The target is a B30.2/SPRY domain-containing protein from unclassified Rotaria.

Target sequence: MASQEQNSCEGFISSYKINIRILQSKLTIGAEHCQTKKVYRTEMDQDDVNNITQNICETCQHLFELLHELIENDGICSNKSLKLIEQETKLLLNVTLTVGFGRVSRQFNMEFQLESVQLDDITRLENIINEHTRRLEQLEWNANDRFDHATKLTSIWENEFKFQNLSPTDHVYLSDNDCTIRCQTHNNQERAIQDTQAYFGSSFGVRRMPTTEFTTETSSKEAIVITNQSFFPSNNKRYQSIRFNLHLSGSLKSDKILIGVVYQPNNKQWSNIASSDDTWLLNVGSGSIQHSNFSPRQYTWPIRPISLLSKDNANRTSHVDVLFDIHSRCLAFRIDDQTEDQWAFYLPKNLRIDQLYPIVILNSSTVSISIDI

Starting minibinder sequence: SRREEARALAERLRDPGVLERFLRAEGRYVREEEGVTDPDEIEDRIRQAYVPVLHLIDHRTVDRQFERLQRWLS

Here is the predicted structure of the unmutated complex.
């Protein structure tokens, strides 16, 4: 998305957080010490800018862009530098330009005197409290928006958001209007034989074998499904998420339950999709994250898994949230109502996030997974 | 625990000077030990390596520091 006109920026130089802003044709420079929280500020109109910069900057916008460039470059770039000088009641922001004139090099200095904000302590504390309150309200709004939009997106998508079976295998069983997936049991051929024997058990004679005798001798086939729509439809919300409800029965020590996202699934060979460079997964039973280019240096830990120590015949339900933060391009998983998101993966900058699809992989008939309504 | 370590590291990296030095050290490591020369790929590898640490820091600060890292690598 193309950026609009920029009239504010923030950055850090030395021990100070610097804020530059143009408002109502005036430029404000603010600095806050990161440890002491002392605040210094100055405000300039265009005449002030012309005088202080010795007419090098004709407008507040020119000075804004100069300071923005310096802040982005740690206060030093090419022929100019920015330095902060603490004084007893002031903070000096000194910008130096060095220009060569034949054999001579000259320095031009622009000195901006930031005055200590000399509010009494009560007024200063009130300003801090008001700012923190505003930021807390924004963070609460963002967190509620993240979950509220995930819930609303799930509800909005109830009629449109379904699983689709693109796998060439017959291990996928969809139900509930294609919103629920189960893996069909291993040895489907054995079931067909048993069913045939049940029908013809007493009327003996030569039992007919299927004409295409096929040993599907791989006993651990997987059900693999994606959703019918991309995970991140075109909108400008920071967070997107989907919730899967899991119905679990029995012990799951060896069962595979993988939930995550895949990039551009229509271009993939499904036999290898779980190990693809374009697939990011959570193993729900182990809490381990999984990706083919998993860095050995990755600073990570297992997510607390679903409790798999259920008693025999105990049915349990759980849910798994898959969240994506578009600003940080990070994928997170949450199992049940754990108090912390488990931020697991960064998605490379070249990926088009509107081409990410939720994916579910399982190999056990004791698990069914539904998209949350 | 690793989670407590991530929080402690993130707390130190909230200081922009510390974050800058950290990213330059990581960028050098990726370039020299992993043989990656593309600055965008170097950034992607660092971000992937430290997802749960960097997510605890204001994303605007992190993004600005990676822009500075990319200029430094060039």
């Amino acid at each position: 998305m193309a950026s609009q006109e920029q009239n504010s920026c923030e950055g850090f130089i030395s021990s100070y957080k610097i804020n530059i802003r143009i408002l109502q044709s005036k430029l404000t420079i603010g600095a806050e010490h990161c440890q002491t929280k002392k605040v210094y500020r100055t405000e300039m109109d265009q005449d002030d800018v012309n005088n202080i910069t010795q007419n090098i900057c004709e407008t507040c916008q020119h000075l804004f862009e100069l300071l923005h460039e310096l802040i982005e470059n740690d206060g030093i770039c090419s022929n100019k530098s920015l330095k902060l000088i603490e004084q007893e009641t002031k903070l000096l922001l000194n910008v130096t330009l060095t220009v060569g004139f034949g054999r001579v090099s000259r320095q031009f200095n622009m000195e901006f005197q930031l005055e200590s904000v000399q509010l009494d302590d009560i007024t200063r504390l009130e300003n801090i409290i008001n700012e923190h309150t505003r930021r807390l309200e924004q963070l609460e709004w963002n967190a509620n928006d993240r979950f509220d939009h995930a819930t609303k997106l799930t509800s909005i998508w109830e009629n449109e958001f379904k699983f689709q079976n693109l796998s060439p295998t017959d291990h996928v069983y969809l139900s509930d209007n294609d919103c629920t997936i189960r893996c069909q049991t291993h040895n489907n051929q054995e079931r067909a034989i048993q069913d045939t024997q049940a029908y013809f058990g007493s009327s003996f004679g030569v039992r007919r074998m299927p004409t295409t005798e096929f040993t599907t001798e791989t006993s651990s086939k997987e059900a693999i499904v994606i959703t019918n729509q991309s995970f991140f439809p075109s909108n400008n919300k920071r967070y997107q998420s989907i919730r899967f409800n899991l119905h679990l029965s029995g012990s799951l020590k060896s069962d595979k339950i993988l939930i995550g996202v895949v990039y551009q699934p229509n271009n993939k060979q499904w036999s290898n999709i779980a190990s693809s460079d374009d697939t990011w997964l959570l193993n729900v039973g182990s809490g381990s994250i999984q990706h083919s280019n998993f860095s050995p240096r990755q600073y990570t830990w297992p997510i607390r898994p679903i409790s798999l120590l259920s008693k025999d015949n105990a049915n349990r339900t759980s849910h798994v949230d898959v969240l994506f933060d578009i600003h940080s391009r990070c994928l997170a998983f949450r199992i049940d109502d754990q108090t912390e998101d488990q931020w697991a993966f960064y998605l490379p900058k070249n990926l088009r996030i509107d081409q990410l699809y939720p994916i579910v992989i399982l190999n056990s008939s004791t698990v069914s997974i539904s998209i949350d309504i | 625990s690793r989670r407590e370590e991530a929080r402690a590291l993130a707390e130190r990296l909230r200081d922009p000077g510390v974050l800058e030095r950290f990213l330059r050290a990581e960028g050098r490591y990726v370039r020299e030990e992993e043989g990656v020369t593309d600055p965008d790929e170097i950034e992607d590898r660092i971000r992937q390596a430290y997802v749960p640490v960097l997510h605890l820091i204001d994303h605007r600060t992190v993004d600005r520091q990676f822009e500075r890292l990319q200029r430094w690598l060039s």

All structures and effects on binding described here are computed predictions, not measurements.

## Variant 1

After Arg47 to Phe and Arg64 to Lys, the binder is predicted to hold the target far more loosely than the starting design, which remains the reference. In the reference, Arg47 of binder helix 3 rests against target Tyr346, while binder Arg64 has no steady partner. A phenyl ring might seem a good match for tyrosine, but the variant cannot be placed reliably on the target, so its contacts offer no explanation.

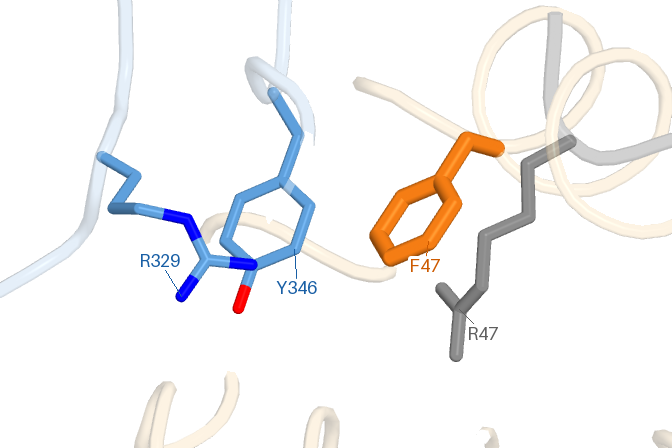
Arg47 to Phe beside target Arg329 and Tyr346, with the old side chain gray, the new one orange and target residues blue. The close-ups each come from a single predicted structure, whose polar contacts are dashed; a bond that most other predictions lack is treated as absent in the text.

## Variant 2

With Arg47 to Trp and Val53 to Lys, the variant is a far weaker predicted binder than the reference. The original side chains, both in helix 3, lie against target Tyr346 and Tyr299, respectively, and no dependable bound structure emerges once they are replaced. Burying a charged lysine against Tyr299 may be costly, although the bulky tryptophan could equally be responsible.

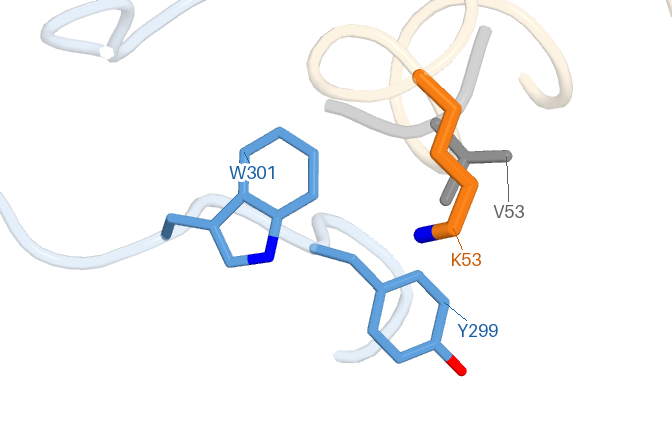
Val53 to Lys, shown with target Tyr299 and Trp301.

## Variant 3

The computed effect of His55 to Asn and His59 to Tyr on binding is favorable, and this variant becomes the reference. Binder His55, in helix 3, touches and hydrogen-bonds to target Trp343. The smaller Asn55 gives up that bond but fits against target Trp343 and Cys330, hydrogen-bonds to Arg146 and Ser328, and makes backbone hydrogen bonds with Trp141 and Arg146. In binder helix 4, Tyr59 keeps the histidine's contact with target His327 and also reaches Trp141.

Elsewhere, binder Gln48 and Leu56 gain hydrogen bonds with target Ala344 and Gln138, and binder Arg60 forms a salt bridge with target Glu137. A compact amide and a larger ring appear to suit this mixed polar and aromatic surface, though their contributions cannot be separated.

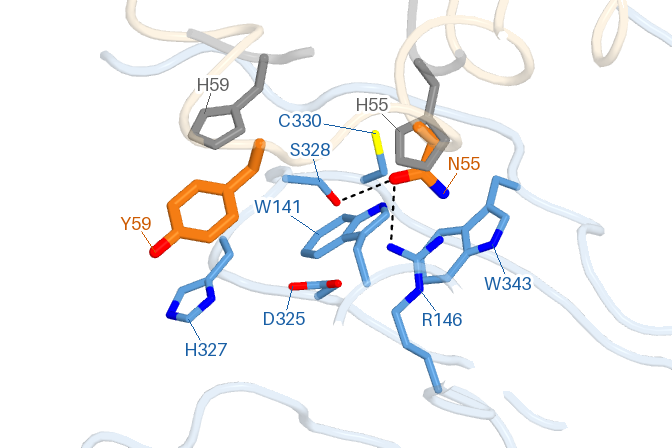
His55 to Asn and His59 to Tyr among target Trp141, Arg146, His327, Ser328, Cys330 and Trp343.

## Variant 4

If Arg47 to Tyr and Arg60 to Tyr are introduced, the reference is expected to remain much the better binder. Binder Arg47 lies on target Tyr346 near the like charge of Lys349, so a neutral ring could relieve repulsion. Replacing binder Arg60, however, removes the charge that pairs with target Glu137. That loss may matter, but the variant's placement is too uncertain to tell.

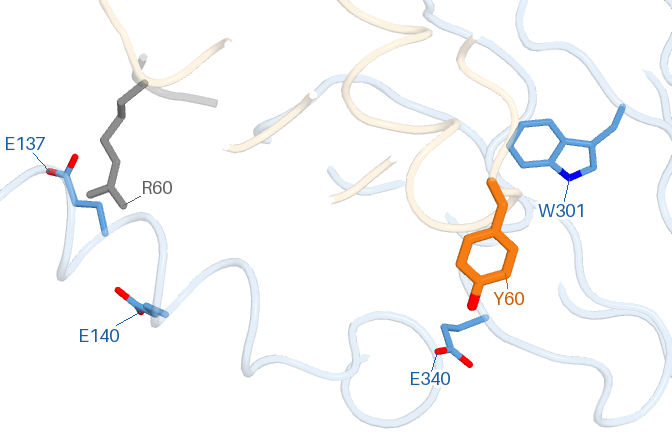
Arg60 to Tyr, with target residues including Glu137 and Glu140.

## Variant 5

After Asn55 to Asp and Asp58 to Glu, the modelled grip on the target is far looser than that of the reference, and no clear binding mode remains. Both replacements look conservative. Yet aspartate lacks the hydrogen-bond donor of binder Asn55 and would bring charge against target Cys330 and Trp343. Glutamate lengthens binder Asp58, a loop residue fitted against target Glu137, Gln138 and Trp141. Either change could upset the fit.

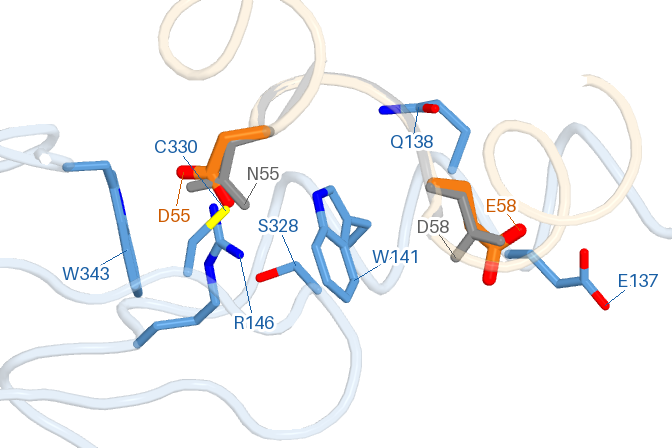
Asn55 to Asp and Asp58 to Glu, with target Glu137, Gln138, Trp141, Arg146 and Trp343.

## Variant 6

The variant carrying Glu26 to Gln and Asp63 to Trp is predicted to be a much weaker binder than the reference. Glu26, in binder helix 2, forms a salt bridge with target Arg297 that neutral glutamine cannot reproduce. Asp63, in binder helix 4, has no lasting target contact. With no trustworthy model of the new complex, the cause of so large a loss is unresolved.

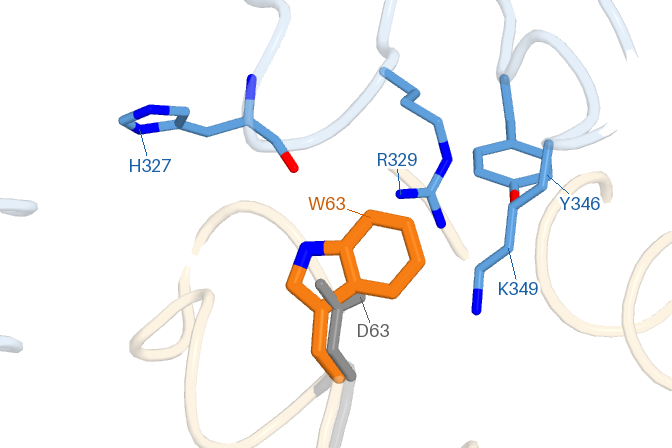
Asp63 to Trp, shown with target His327, Arg329, Tyr346 and Lys349.

## Variant 7

For Arg2 to Pro with Asn55 to Met, the predicted effect on binding is unfavorable. In binder helix 1, Pro2 still touches target Trp301 but lacks the arginine's hydrogen bond to the backbone of target Thr300. Binder Met55 retains packing against target Cys330 and Trp343 and the backbone bond with Trp141, but loses the bonds to Arg146 and Ser328. Binder Gln48 also loses its bonds to the target backbone at Ala344 and Tyr346. Hydrophobic packing may be a poor substitute for the asparagine's polar contacts.

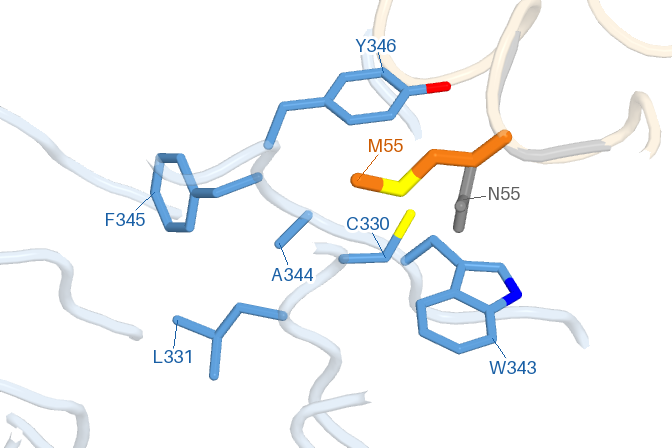
Asn55 to Met beside target Cys330, Trp343 and neighboring residues.

## Variant 8

If Arg2 to Pro is paired with Tyr29 to Arg, the reference is outperformed in predicted binding, and this variant takes its place. Binder Pro2 only grazes the target from Gln298 to Trp301, and Arg29 in binder helix 2 gives up the tyrosine's packing against target Arg297. Binder Glu5 gains contact with target Tyr299, while binder Glu26 and Asn55 lose their links to target Arg297 and Ser328, respectively.

These contacts do not explain the improvement. Proline is often well tolerated at the start of a helix, and its presence here suggests that methionine is the liability in variant 7.

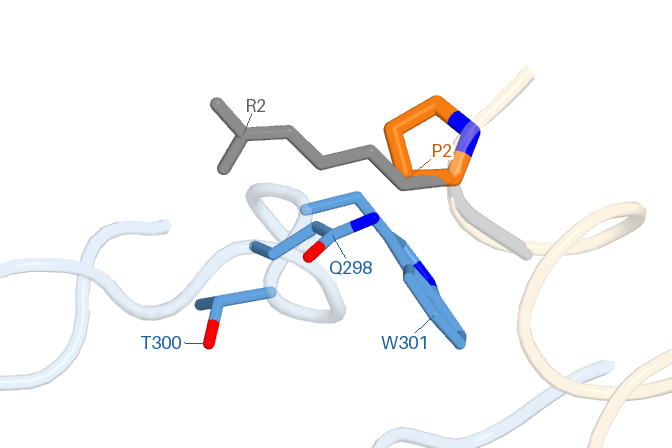
Arg2 to Pro near target Gln298, Thr300 and Trp301.

## Variant 9

After Arg3 to Glu and Arg14 to Ser, the binder is expected to hold on far more loosely than the new reference. Both arginines belong to binder helix 1. Arg3 lies against target Trp301 and pairs with Glu340, while Arg14 engages target Arg134, Gln138 and Asn142. The variant finds no well-defined position, plausibly because glutamate repels Glu340 and serine lacks the reach of arginine.

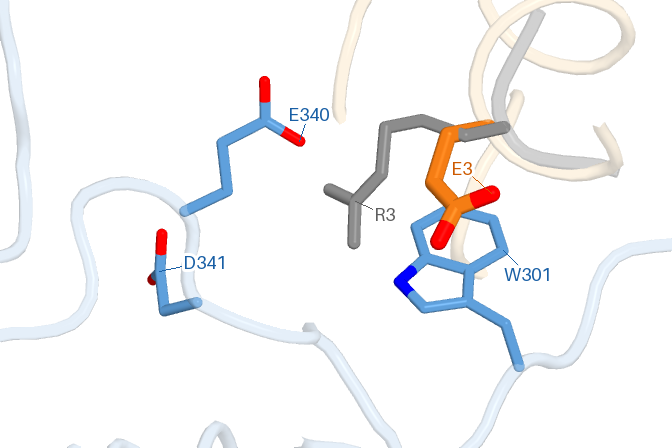
Arg3 to Glu, shown with target Trp301, Glu340 and Asp341.

## Variant 10

Asn55 to Gln and Asp58 to Ala together give a far weaker predicted binder than the reference. Binder Gln55 still meets target Cys330 and Trp343 and gains a hydrogen bond to Ser328, but loses those with Trp141 and Arg146. Binder Ala58 keeps none of the aspartate's contacts, and binder Arg14 and Pro16 let go of target Arg134. The longer amide, the shortened loop side chain, or both may unseat the binder from this helical part of the target.

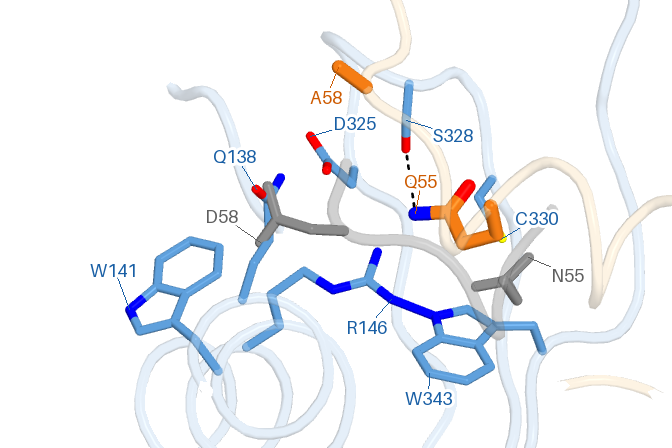
Asn55 to Gln and Asp58 to Ala among target Gln138, Trp141, Arg146, Ser328 and Trp343.

## Variant 11

The modelled effect of Thr61 to Arg and Arg64 to Tyr, both in helix 4, is unfavorable for binding. In the reference, binder Thr61 only brushes target Arg134, but binder Arg64 now forms a salt bridge with target Glu137. Neither new side chain finds a steady partner, and binder Arg14 loses its hydrogen bonds with target Arg134 and Asn142. The missing charge pair is a likely contributor.

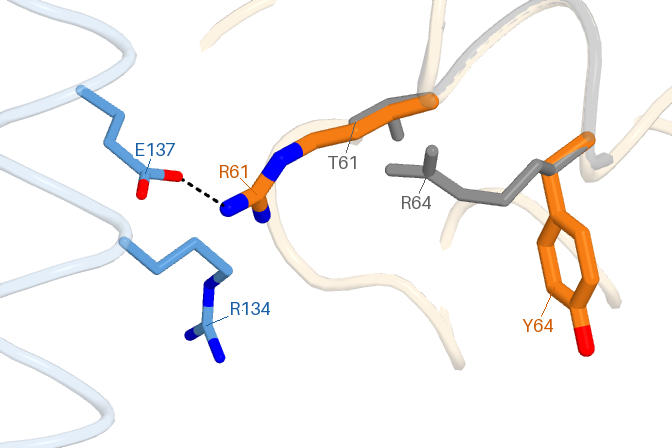
Thr61 to Arg and Arg64 to Tyr near target Arg134 and Glu137.

## Variant 12

If Leu9 to Met and Arg60 to Asp are made, the reference stays the better predicted binder. Methionine preserves the leucine's contact between binder helix 1 and target Tyr299. Binder Asp60 loses both the packing and the salt bridge with target Glu137, and binder Asn55 loses its backbone bond with target Trp141. Charge reversal near an acidic partner is the likelier cause, though it is not tested alone.

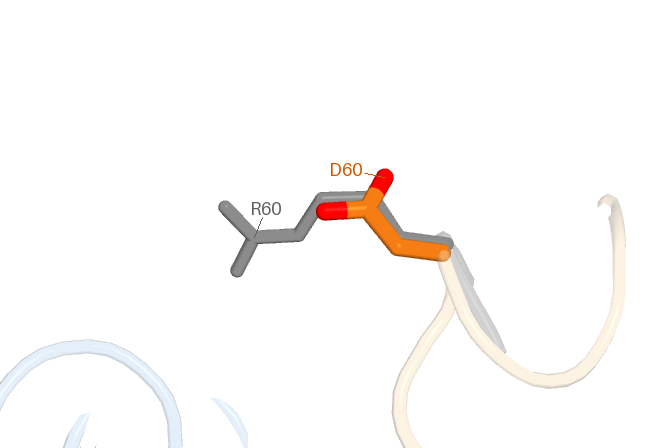
Arg60 to Asp, with no target residue close enough to be drawn.

## Variant 13

After Arg21 to His and Asp58 to Asn, the computed hold on the target is looser than that of the reference. Position 21, in binder helix 2, trades contact with target Phe12 for Asp74. Binder Asn58 removes a like-charge pairing with target Glu137 and keeps the backbone bond with Gln138, but no longer nestles against Glu137 or Trp141. Any relief of repulsion seems to be outweighed by the altered packing at one or both sites.

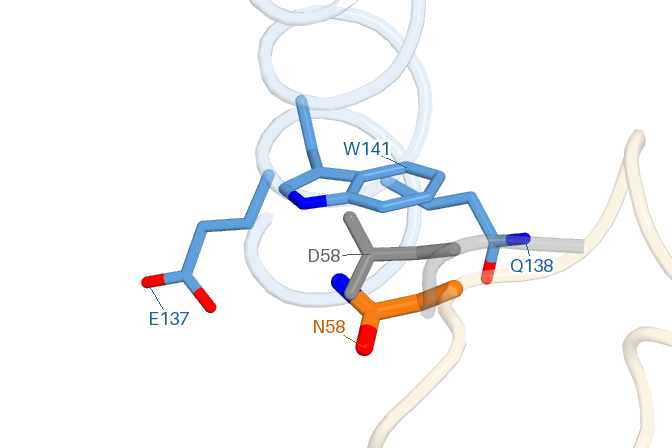
Asp58 to Asn beside target Glu137, Gln138 and Trp141.

## Variant 14

With Pro16 to Met and Val53 to Asn, the variant is modelled as a far weaker binder than the reference and has no reliable bound arrangement. Pro16 of binder helix 2 normally rests on target Arg134, and binder Val53 on target Tyr299. As in variant 2, a polar group replaces the valine, which suggests a need for nonpolar packing there, although the loss of proline may also matter.

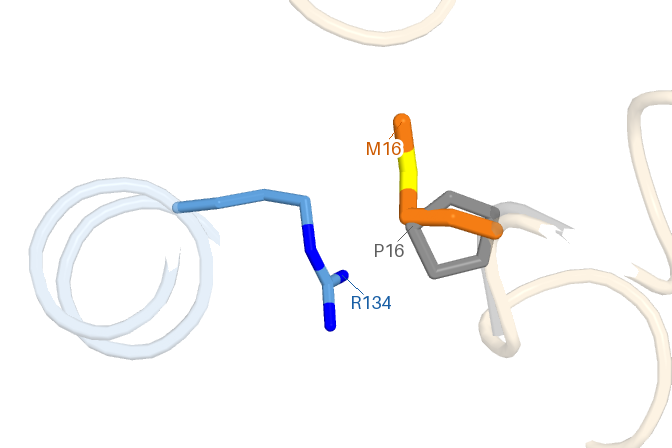
Pro16 to Met, shown with target Arg134.

## Variant 15

Arg3 to Gln and Asp58 to Gly have an unfavorable predicted effect on binding, so the reference stands. Binder Gln3 touches target Trp301 and Pro302 but loses the salt bridge to Glu340. Binder Gly58 retains none of the aspartate's contacts and may make the loop more flexible. As in variant 10, binder Arg14 and Pro16 disengage from target Arg134, hinting that the aspartate helps seat this region.

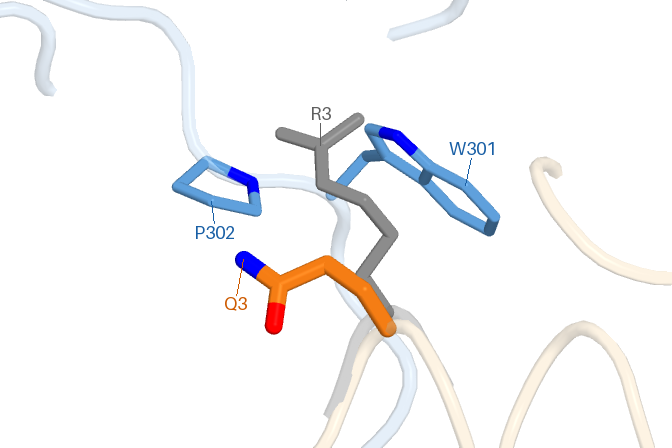
Arg3 to Gln beside target Trp301 and Pro302.

## The final design

The best design is variant 8, which carries Arg2 to Pro, Tyr29 to Arg, His55 to Asn and His59 to Tyr. It is predicted to bind far better than the starting design, and its interface is modelled with confidence.

Final sequence: SPREEARALAERLRDPGVLERFLRAEGRRVREEEGVTDPDEIEDRIRQAYVPVLNLIDYRTVDRQFERLQRWLS

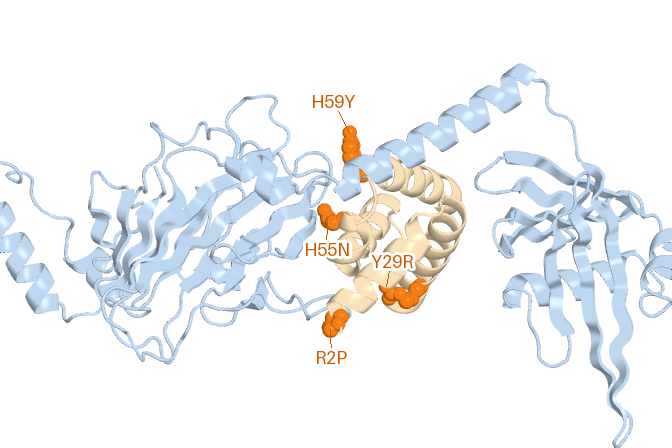
The final complex, with the target pale blue, the binder pale orange and side chains that differ from the start as orange spheres.

The predictions favor a binder whose helix 3 presents nonpolar side chains to the target's aromatic surface: Val51 against target Trp343, Phe345 and Tyr346, and Pro52 and Val53 against target Tyr299. Next to these, they favor a short amide at binder position 55 for hydrogen bonding with target Arg146, aspartate at 58 against target Gln138 and Trp141, and tyrosine at 59 against target Trp141 and His327. Binder arginines complete the interface, with Arg3 pairing with target Glu340, Arg60 and Arg64 pairing with target Glu137, Arg14 reaching target Asn142, and Arg47 lying on target Tyr346.

The predictions disfavor aromatic rings at binder position 47, polar residues at 53, longer or acidic replacements for Asn55, even conservative changes to Asp58, and removal of the salt-bridging arginines. Because every variant carries paired replacements, each of these preferences remains an inference.